# Shaping a nanobody against a Clostridium carrier-like protein

The target, a putative Se/S carrier protein-like domain-containing protein from Clostridium: MYKNEQSQCLLVFASRNQAVFLFNKLIKKGYKVKLISTPCSISAGCTQSIKFMENDIQAIMAEAKNSNMIIKGIYQITKNGAKYSYIKII

The starting binder, a nanobody (VHH): EVQLVESGGGLVQTGGSLRLSCTASGSTFNFKVMGWYRQVPGTQYELVAGINSSGKLNYEDSVKGRFTISRDNAKNTLYLQMNSLKPEDTGMYYCAGLSSRTNTISWGQGTQVTVSS

The predicted pose of the binder on its target:
């Protein structure tokens, strides 16, 4: 029996500028996040998203509030064999 | 839109306890991620305690062992039991949740907690 501890989420914004701004703030505060291109299954590849660990979701909600960010969606990242899929939380 | 309303704040001495309530009005308690946040005026919001989409509980280190978050879906209510209160716990406490209906974060108006020495 094993535990799956690696639940990851994706924070999606209306604009690349919002994603970059919050990403830099989160890095400064020591959060473990990555800036990635928004997956094509979620939107056309003109935007960026923040990948983060699910355990940080409430803290990231606080930082979005502190920065007056408008979140377009939050997705849970799952792996089905060799493919990734994205389940919308909001 | 769902309205979140906090209650149960007040003035309490160091070492005392308070129980905060957050009630959703108008519809089912349709939040998969919820939490309690606090702010001292002029500062940033900080997470106090949260329940994530899998039901896992998260606590800020400074409140672990003293605060307990819980929810009652039948009553559309989120609770925060605060024990062994310290002056550093003073602040405005907000309930917040991720609403899947509006694709937004819903925040309450806050309830004041003041812990005297």
């Amino acid at each position: 029996m094993y535990k799956n501890e690696q639940s990851q989420c994706l924070l999606v914004f209306a604009s690349r500028n919002q994603a970059v701004f919050l990403f830099n703030k989160l890095i400064k505060k020591g959060y473990k996040v990555k800036l990635i291109s928004t997956p094509c299954s979620i939107s056309a590849g003109c935007t960026q998203s923040i990948k983060f660990m699910e355990n940080d979701i409430q803290a990231i909600m606080a930082e979005a509030k502190n920065s007056n960010m408008i979140i377009k969606g939050i997705y849970q990242i799952t792996k089905n064999g060799a493919k990734y899929s994205y389940i919308k939380i909001i | 839109e769902v309205q979140l309303v906090e209650s149960g704040g007040g003035l309490v001495q160091t070492g005392g306890s308070l129980r905060l309530s957050c009630t959703a009005s108008g519809s089912t308690f349709n939040f998969k991620v919820m939490g309690w946040y606090r702010q001292v005026p002029g500062t940033q919001y900080e997470l106090v305690a949260g329940i994530n989409s899998s039901g896992k509980l998260n606590y800020e280190d400074s409140v672990k062992g003293r605060f307990t978050i819980s929810r009652d879906n039948a009553k559309n209510t989120l609770y925060l039991q605060m024990n062994s209160l310290k002056p550093e716990d003073t602040g405005m406490y907000y309930c917040a949740g991720l609403s899947s209906r509006t694709n937004t974060i819903s925040w309450g108006q806050g309830t004041q907690v003041t812990v005297s020495s």

The site combines a helical face of the target, from Glu54 to Asn66, with a hydrophobic patch that includes Ile74, Ile89 and Ile90 on its strands. The nanobody's framework residues Tyr37, Gln44, Tyr45, Leu47 and Trp107 lie along the helical face, and all three CDR loops add contacts. Numbering is sequential along each chain and follows no antibody convention. Every structure here, like every gain, loss or neutral effect, is a computational estimate rather than a measurement.

## 1. Histidine in place of Ser54

The binder's Ser54, in CDR2, grazes the target's Glu54. If we introduce histidine, the prediction is roughly steady binding. His54 forms a hydrogen bond to that glutamate, but such a bond may only repay the cost of displacing water. The starting design remains the running best.

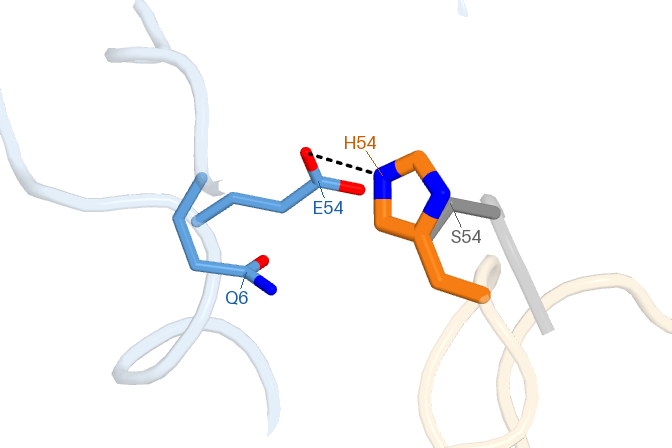
Histidine in place of Ser54 near target Gln6 and Glu54, with the old side chain gray, the new one orange and target residues blue. Each close-up shows one of several predicted models, with close polar atoms joined by dashes; the text follows the consensus of the predictions, so the two can differ.

## 2. Valine in place of Lys32

Lys32 of CDR1 makes marginal contact with target Ile89. Our model estimates that valine here boosts binding, and the variant becomes the running best. Val32 meets Ile89 just as lightly, while binder Leu98 gains target Ile74 and binder Ile105 leaves target Met61. The benefit may be indirect, with a compact, uncharged residue letting the loops settle differently.

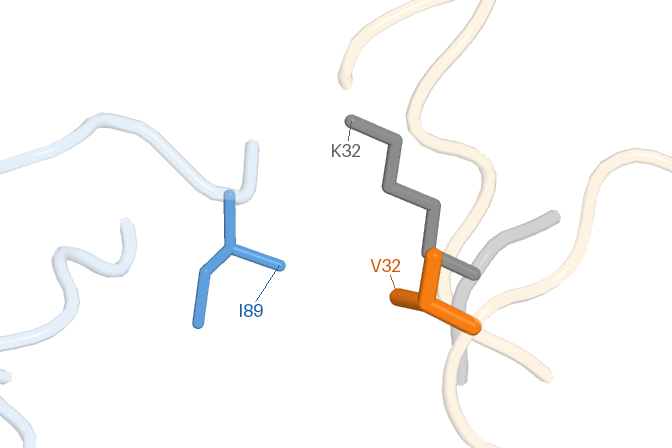
Valine in place of Lys32, beside target Ile89.

## 3. Tyrosine in place of Ile51

Ile51 of CDR2 hydrogen-bonds through its backbone to target Gln58. For the binder carrying tyrosine here, predicted association is disfavored relative to the running best. The backbone bond survives, so the contacts do not explain the loss. The ring may fit poorly within the nanobody itself.

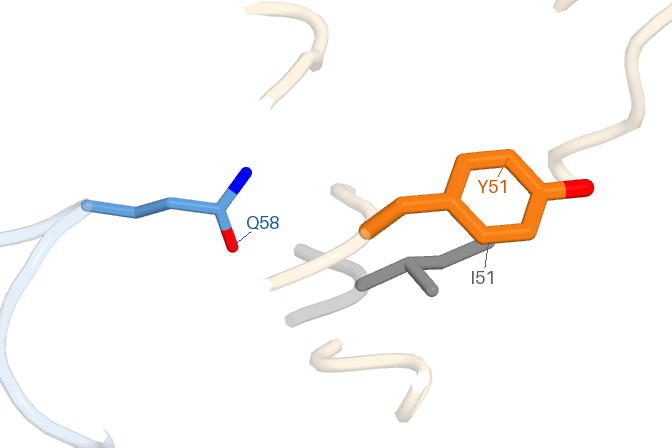
Tyrosine in place of Ile51, with target Gln58.

## 4. Arginine in place of Ser100

Ser100 of CDR3 brushes target Ile89 and Ile90. Binding is evaluated for arginine here, which is predicted neither to help nor to hurt appreciably. Arg100 keeps the same faint contacts, suggesting that its length and charge find no partner. The running best is unchanged.

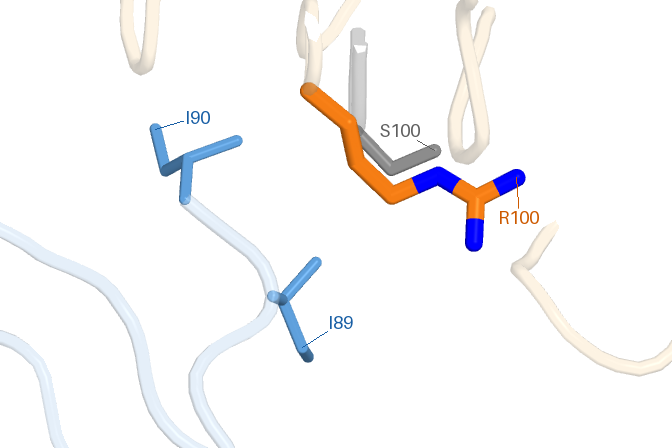
Arginine in place of Ser100, near target Ile89 and Ile90.

## 5. Tyrosine in place of Val33, aspartate in place of Leu98

Val33 of CDR1 rests against target Ile57 and Gln58, and Leu98 of CDR3 sits among target Ile57, Met61, Ile74 and Ile90. With tyrosine and aspartate in their respective places, modelled association seems to deteriorate sharply. No reliable bound arrangement emerges. Burying a charge among hydrophobic groups is costly, and the ring could crowd the helix, but the two effects cannot be separated.

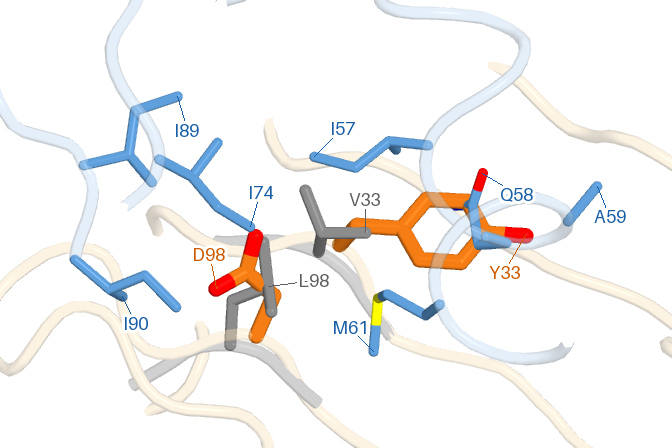
Tyrosine in place of Val33 and aspartate in place of Leu98, laid onto the earlier pose among target Ile57, Gln58, Met61, Ile74 and Ile90.

## 6. Threonine in place of Ser54

In the running best, Ser54 of CDR2 has no persistent target contact. If we introduce threonine, we can expect about the same binding. Thr54 finds no lasting partner either, consistent with a tolerant position at the rim. Serine stays.

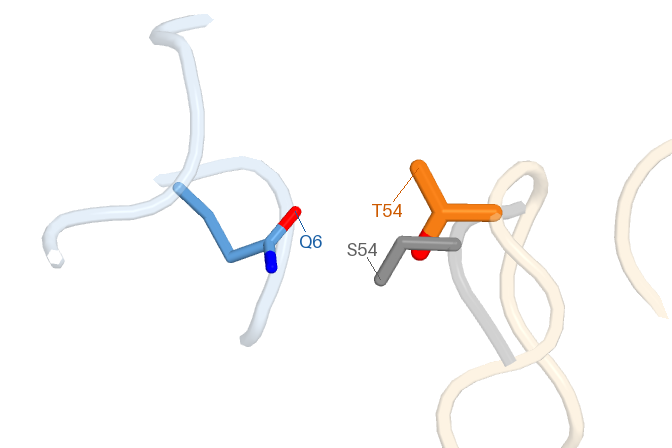
Threonine in place of Ser54, with target Gln6.

## 7. Valine in place of Ile105

Ile105 of CDR3 now leans on target Ile71 and Ile90. Our model estimates that valine leaves binding essentially unchanged. The shorter side chain keeps Ile71 and gives up Ile90, which suggests that the latter contact contributes little. The mutation is not carried forward.

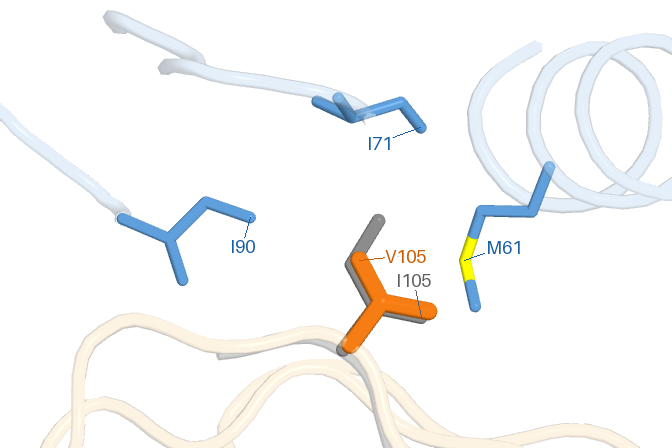
Valine in place of Ile105, with target Met61, Ile71 and Ile90.

## 8. Methionine in place of Gly50, tryptophan in place of Lys56

In CDR2, Gly50 just reaches target Gln58, and Lys56 lies against target Asn55. For the binder carrying both mutations, computed association is strongly disfavored relative to the running best. The model cannot place this variant on the target with any certainty. Methionine may take space that Gln58 needs, although the bulky tryptophan could equally be responsible.

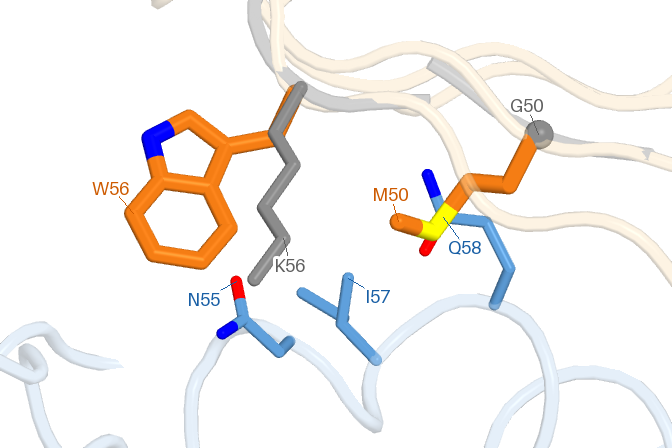
Methionine in place of Gly50 and tryptophan in place of Lys56, laid onto the earlier pose beside target Asn55, Ile57 and Gln58.

## 9. Asparagine in place of Ser54, isoleucine in place of Ser100

Ser54 of CDR2 lacks a stable target partner, while Ser100 of CDR3 skims target Ile89 and Ile90. Binding is evaluated for the two mutations together, which are predicted to help, and both enter the running best.

Binder Asn54 remains unengaged, Ile100 only brushes target Ile89, and binder Ile51 loses its backbone bond to target Gln58. These contacts do not account for the gain, and neither mutation can be credited alone.

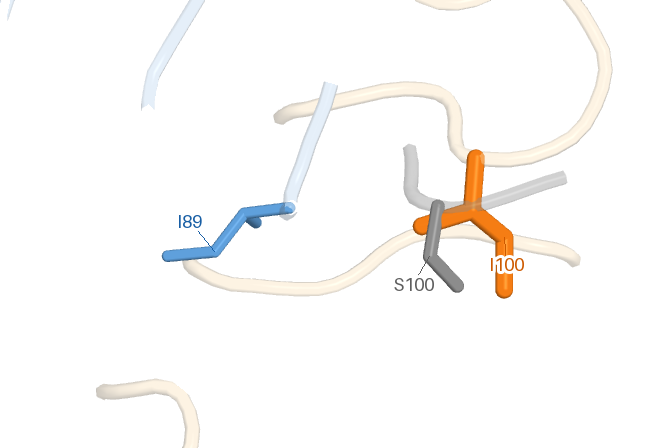
Isoleucine in place of Ser100, beside target Ile89.

## 10. Tyrosine in place of Asn52

Asn52 of CDR2 lightly touches target Glu54, Asn55, Ile57 and Gln58. With tyrosine here, predicted association seems to deteriorate. Tyr52 hydrogen-bonds to the backbone of Asn55 and presses on Ile57. Binder Leu98 also gains Ile57, and binder Asn103 bonds to the backbone of target Ile89.

In exchange, the binder's Val33, Ser53 and Leu98 lose target Ile57, Glu54 and Ile74, respectively. The ring probably makes room for itself at the expense of a better overall fit.

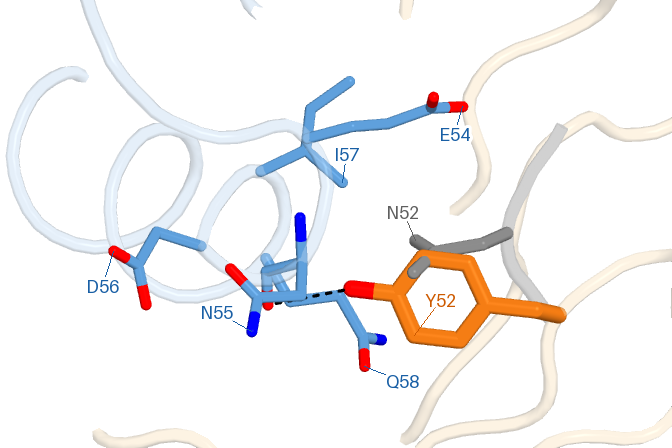
Tyrosine in place of Asn52, along target residues Glu54 to Gln58.

## 11. Tryptophan in place of Ser99

Ser99 of CDR3 has only glancing contact with target Ile90. If we introduce tryptophan, the prediction is much looser binding. Despite its size, Trp99 scarcely engages target Ile89 and Ile90. Binder Val32 settles against Ile89, but binder Ser53 loses its hydrogen bond to target Glu54. These changes seem modest for so large a penalty, which may reflect strain in the loop.

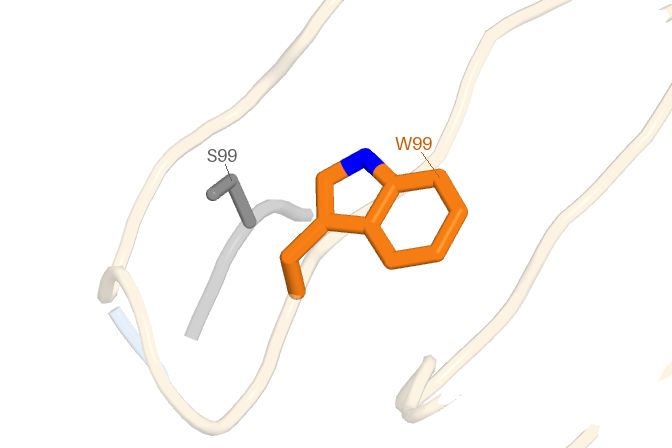
Tryptophan in place of Ser99, with no target residue near enough to be drawn.

## 12. Phenylalanine in place of Ile105

In the running best, Ile105 of CDR3 contacts target Ile71. Our model estimates that phenylalanine diminishes binding. The ring moves to target Met61 and Ile90. Binder Leu98 loses target Met61 and Ile74 and, along with binder Asn103, gains target Ile89. Since valine is tolerated here, the likely problem is bulk that displaces Leu98.

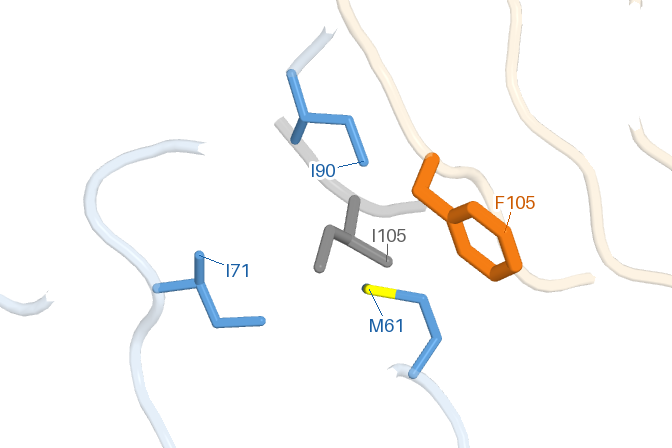
Phenylalanine in place of Ile105, with target Met61, Ile71 and Ile90.

## 13. Tyrosine in place of Gly97

Gly97, at the base of CDR3, sits just within reach of target Met61. For the binder carrying tyrosine here, predicted association is heavily disfavored relative to the running best. The model finds no dependable complex. Glycine's lack of a side chain plausibly lets the target helix approach, and an aromatic ring would obstruct it.

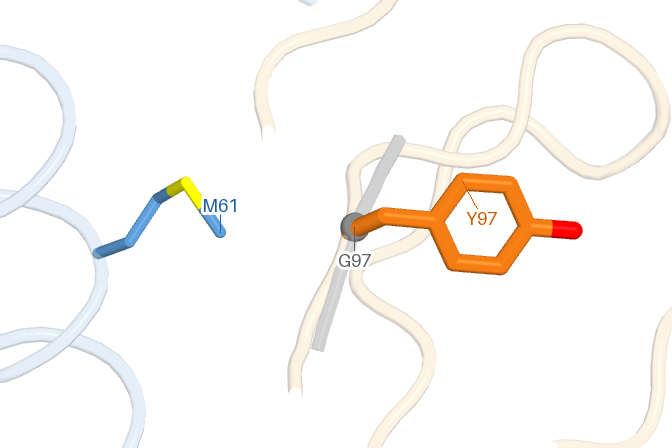
Tyrosine in place of Gly97, beside target Met61.

## 14. Tyrosine in place of Asn103

Asn103 of CDR3 rests on target Ile90. Binding is evaluated for tyrosine here, which is predicted to hurt. Tyr103 spreads across target Lys88, Ile89 and Ile90. Binder Ile51 regains its bond to target Gln58 and binder Leu98 reaches target Ile57, but binder Ile105 loses target Ile71. The broader contact may come at the price of shifting CDR3.

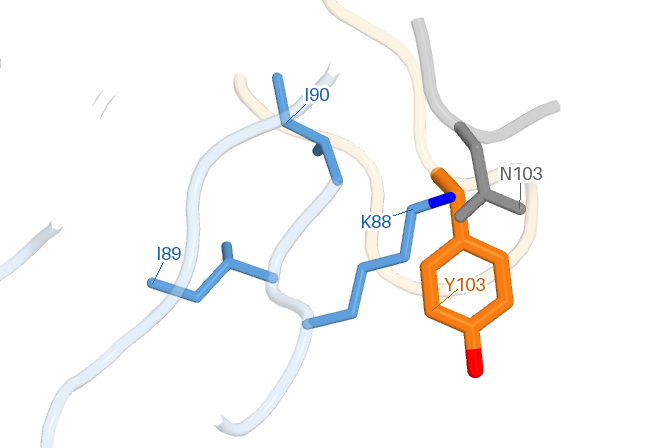
Tyrosine in place of Asn103, with target Lys88, Ile89 and Ile90.

## 15. Isoleucine in place of Ser53

Ser53 of CDR2 hydrogen-bonds to target Glu54. With isoleucine here, modelled association seems to improve, and this variant becomes the running best. Ile53 nestles against target Glu54 and Ile89. New hydrogen bonds join the backbone of binder Val33 to target Gln58, and binder Asn52 to the backbone of target Glu54. Nonpolar packing and these neighboring bonds probably outweigh the lost hydroxyl.

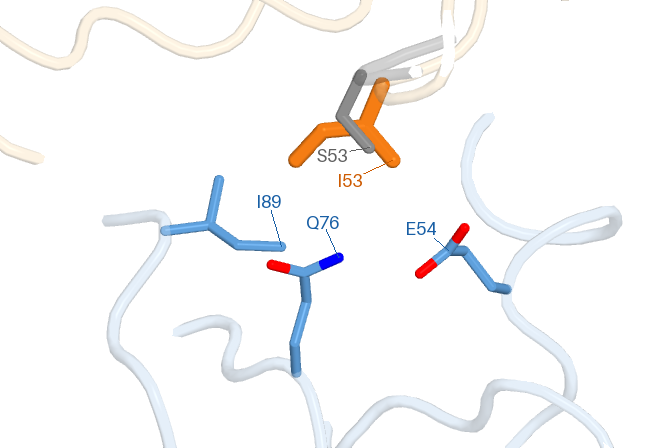
Isoleucine in place of Ser53, among target Glu54, Gln76 and Ile89.

## 16. Isoleucine in place of Leu98

Leu98 of CDR3 fits against target Met61, Ile74 and Ile90. If we introduce isoleucine, we can expect looser binding. Ile98 keeps Met61 and Ile90 but misses Ile74, and binder Ile105 loses target Ile71. The isomers are similarly hydrophobic, so shape is the likely cause: leucine branches farther from the backbone and may fill the patch better.

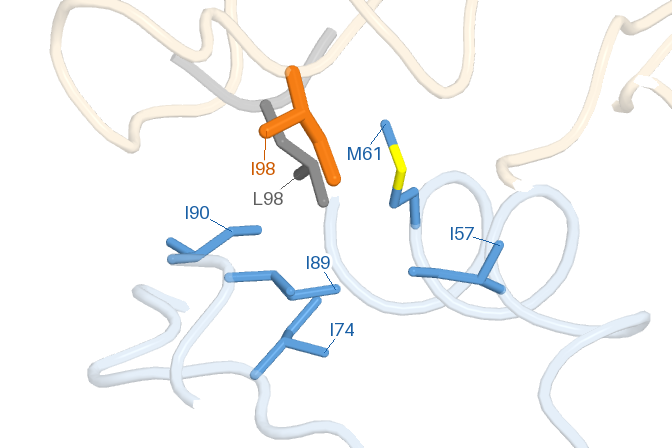
Isoleucine in place of Leu98, among target Ile57, Met61, Ile74, Ile89 and Ile90.

## What the target wants from a binder

The overall best is variant 15, which carries valine in place of Lys32, isoleucine in place of Ser53, asparagine in place of Ser54 and isoleucine in place of Ser100. It is predicted to bind far better than the starting design.

Its sequence: EVQLVESGGGLVQTGGSLRLSCTASGSTFNFVVMGWYRQVPGTQYELVAGININGKLNYEDSVKGRFTISRDNAKNTLYLQMNSLKPEDTGMYYCAGLSIRTNTISWGQGTQVTVSS

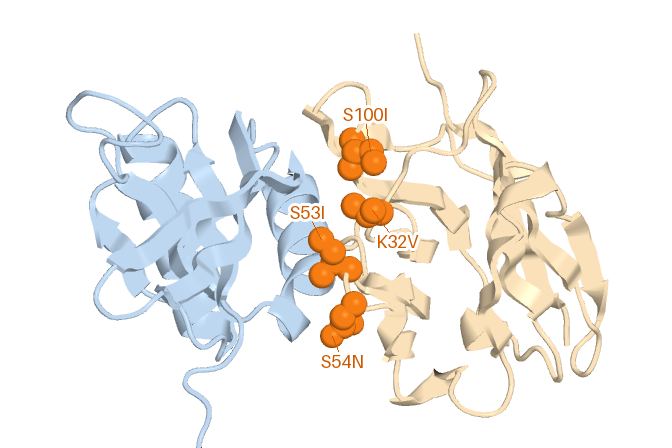
The final complex, with the target pale blue, the binder pale orange and the side chains that differ from the start as orange spheres.

The predictions favor a binder that surrounds target Gln58. Binder Val33 and Met34 offer it backbone hydrogen bonds, while Val33, Tyr37 and Leu47 enclose it and Tyr37 bonds to its backbone. Farther along, binder Gln44 bonds to target Lys29, binder Tyr45 covers target Lys65 and Asn66, and binder Trp107 also meets Lys65. These framework contacts appear in both the starting and final designs, though no variant tests them.

On the hydrophobic patch, the predictions favor aliphatic side chains of matching shape: leucine at binder position 98, reaching target Ile74, and isoleucine or valine at 105, against target Ile71. They also prefer isoleucine to serine at 53 and valine to lysine at 32. Binder positions 54 and 100 appear tolerant, with asparagine and isoleucine favored as a pair.

The predictions argue against large aromatic residues at binder positions 51, 52, 97, 99, 103 and 105, most strongly in place of the small Gly97 and Ser99. They also disfavor tyrosine at 33 combined with aspartate at 98, and methionine at 50 combined with tryptophan at 56. On this surface, an added contact appears to be worth little if it unseats the residues around it.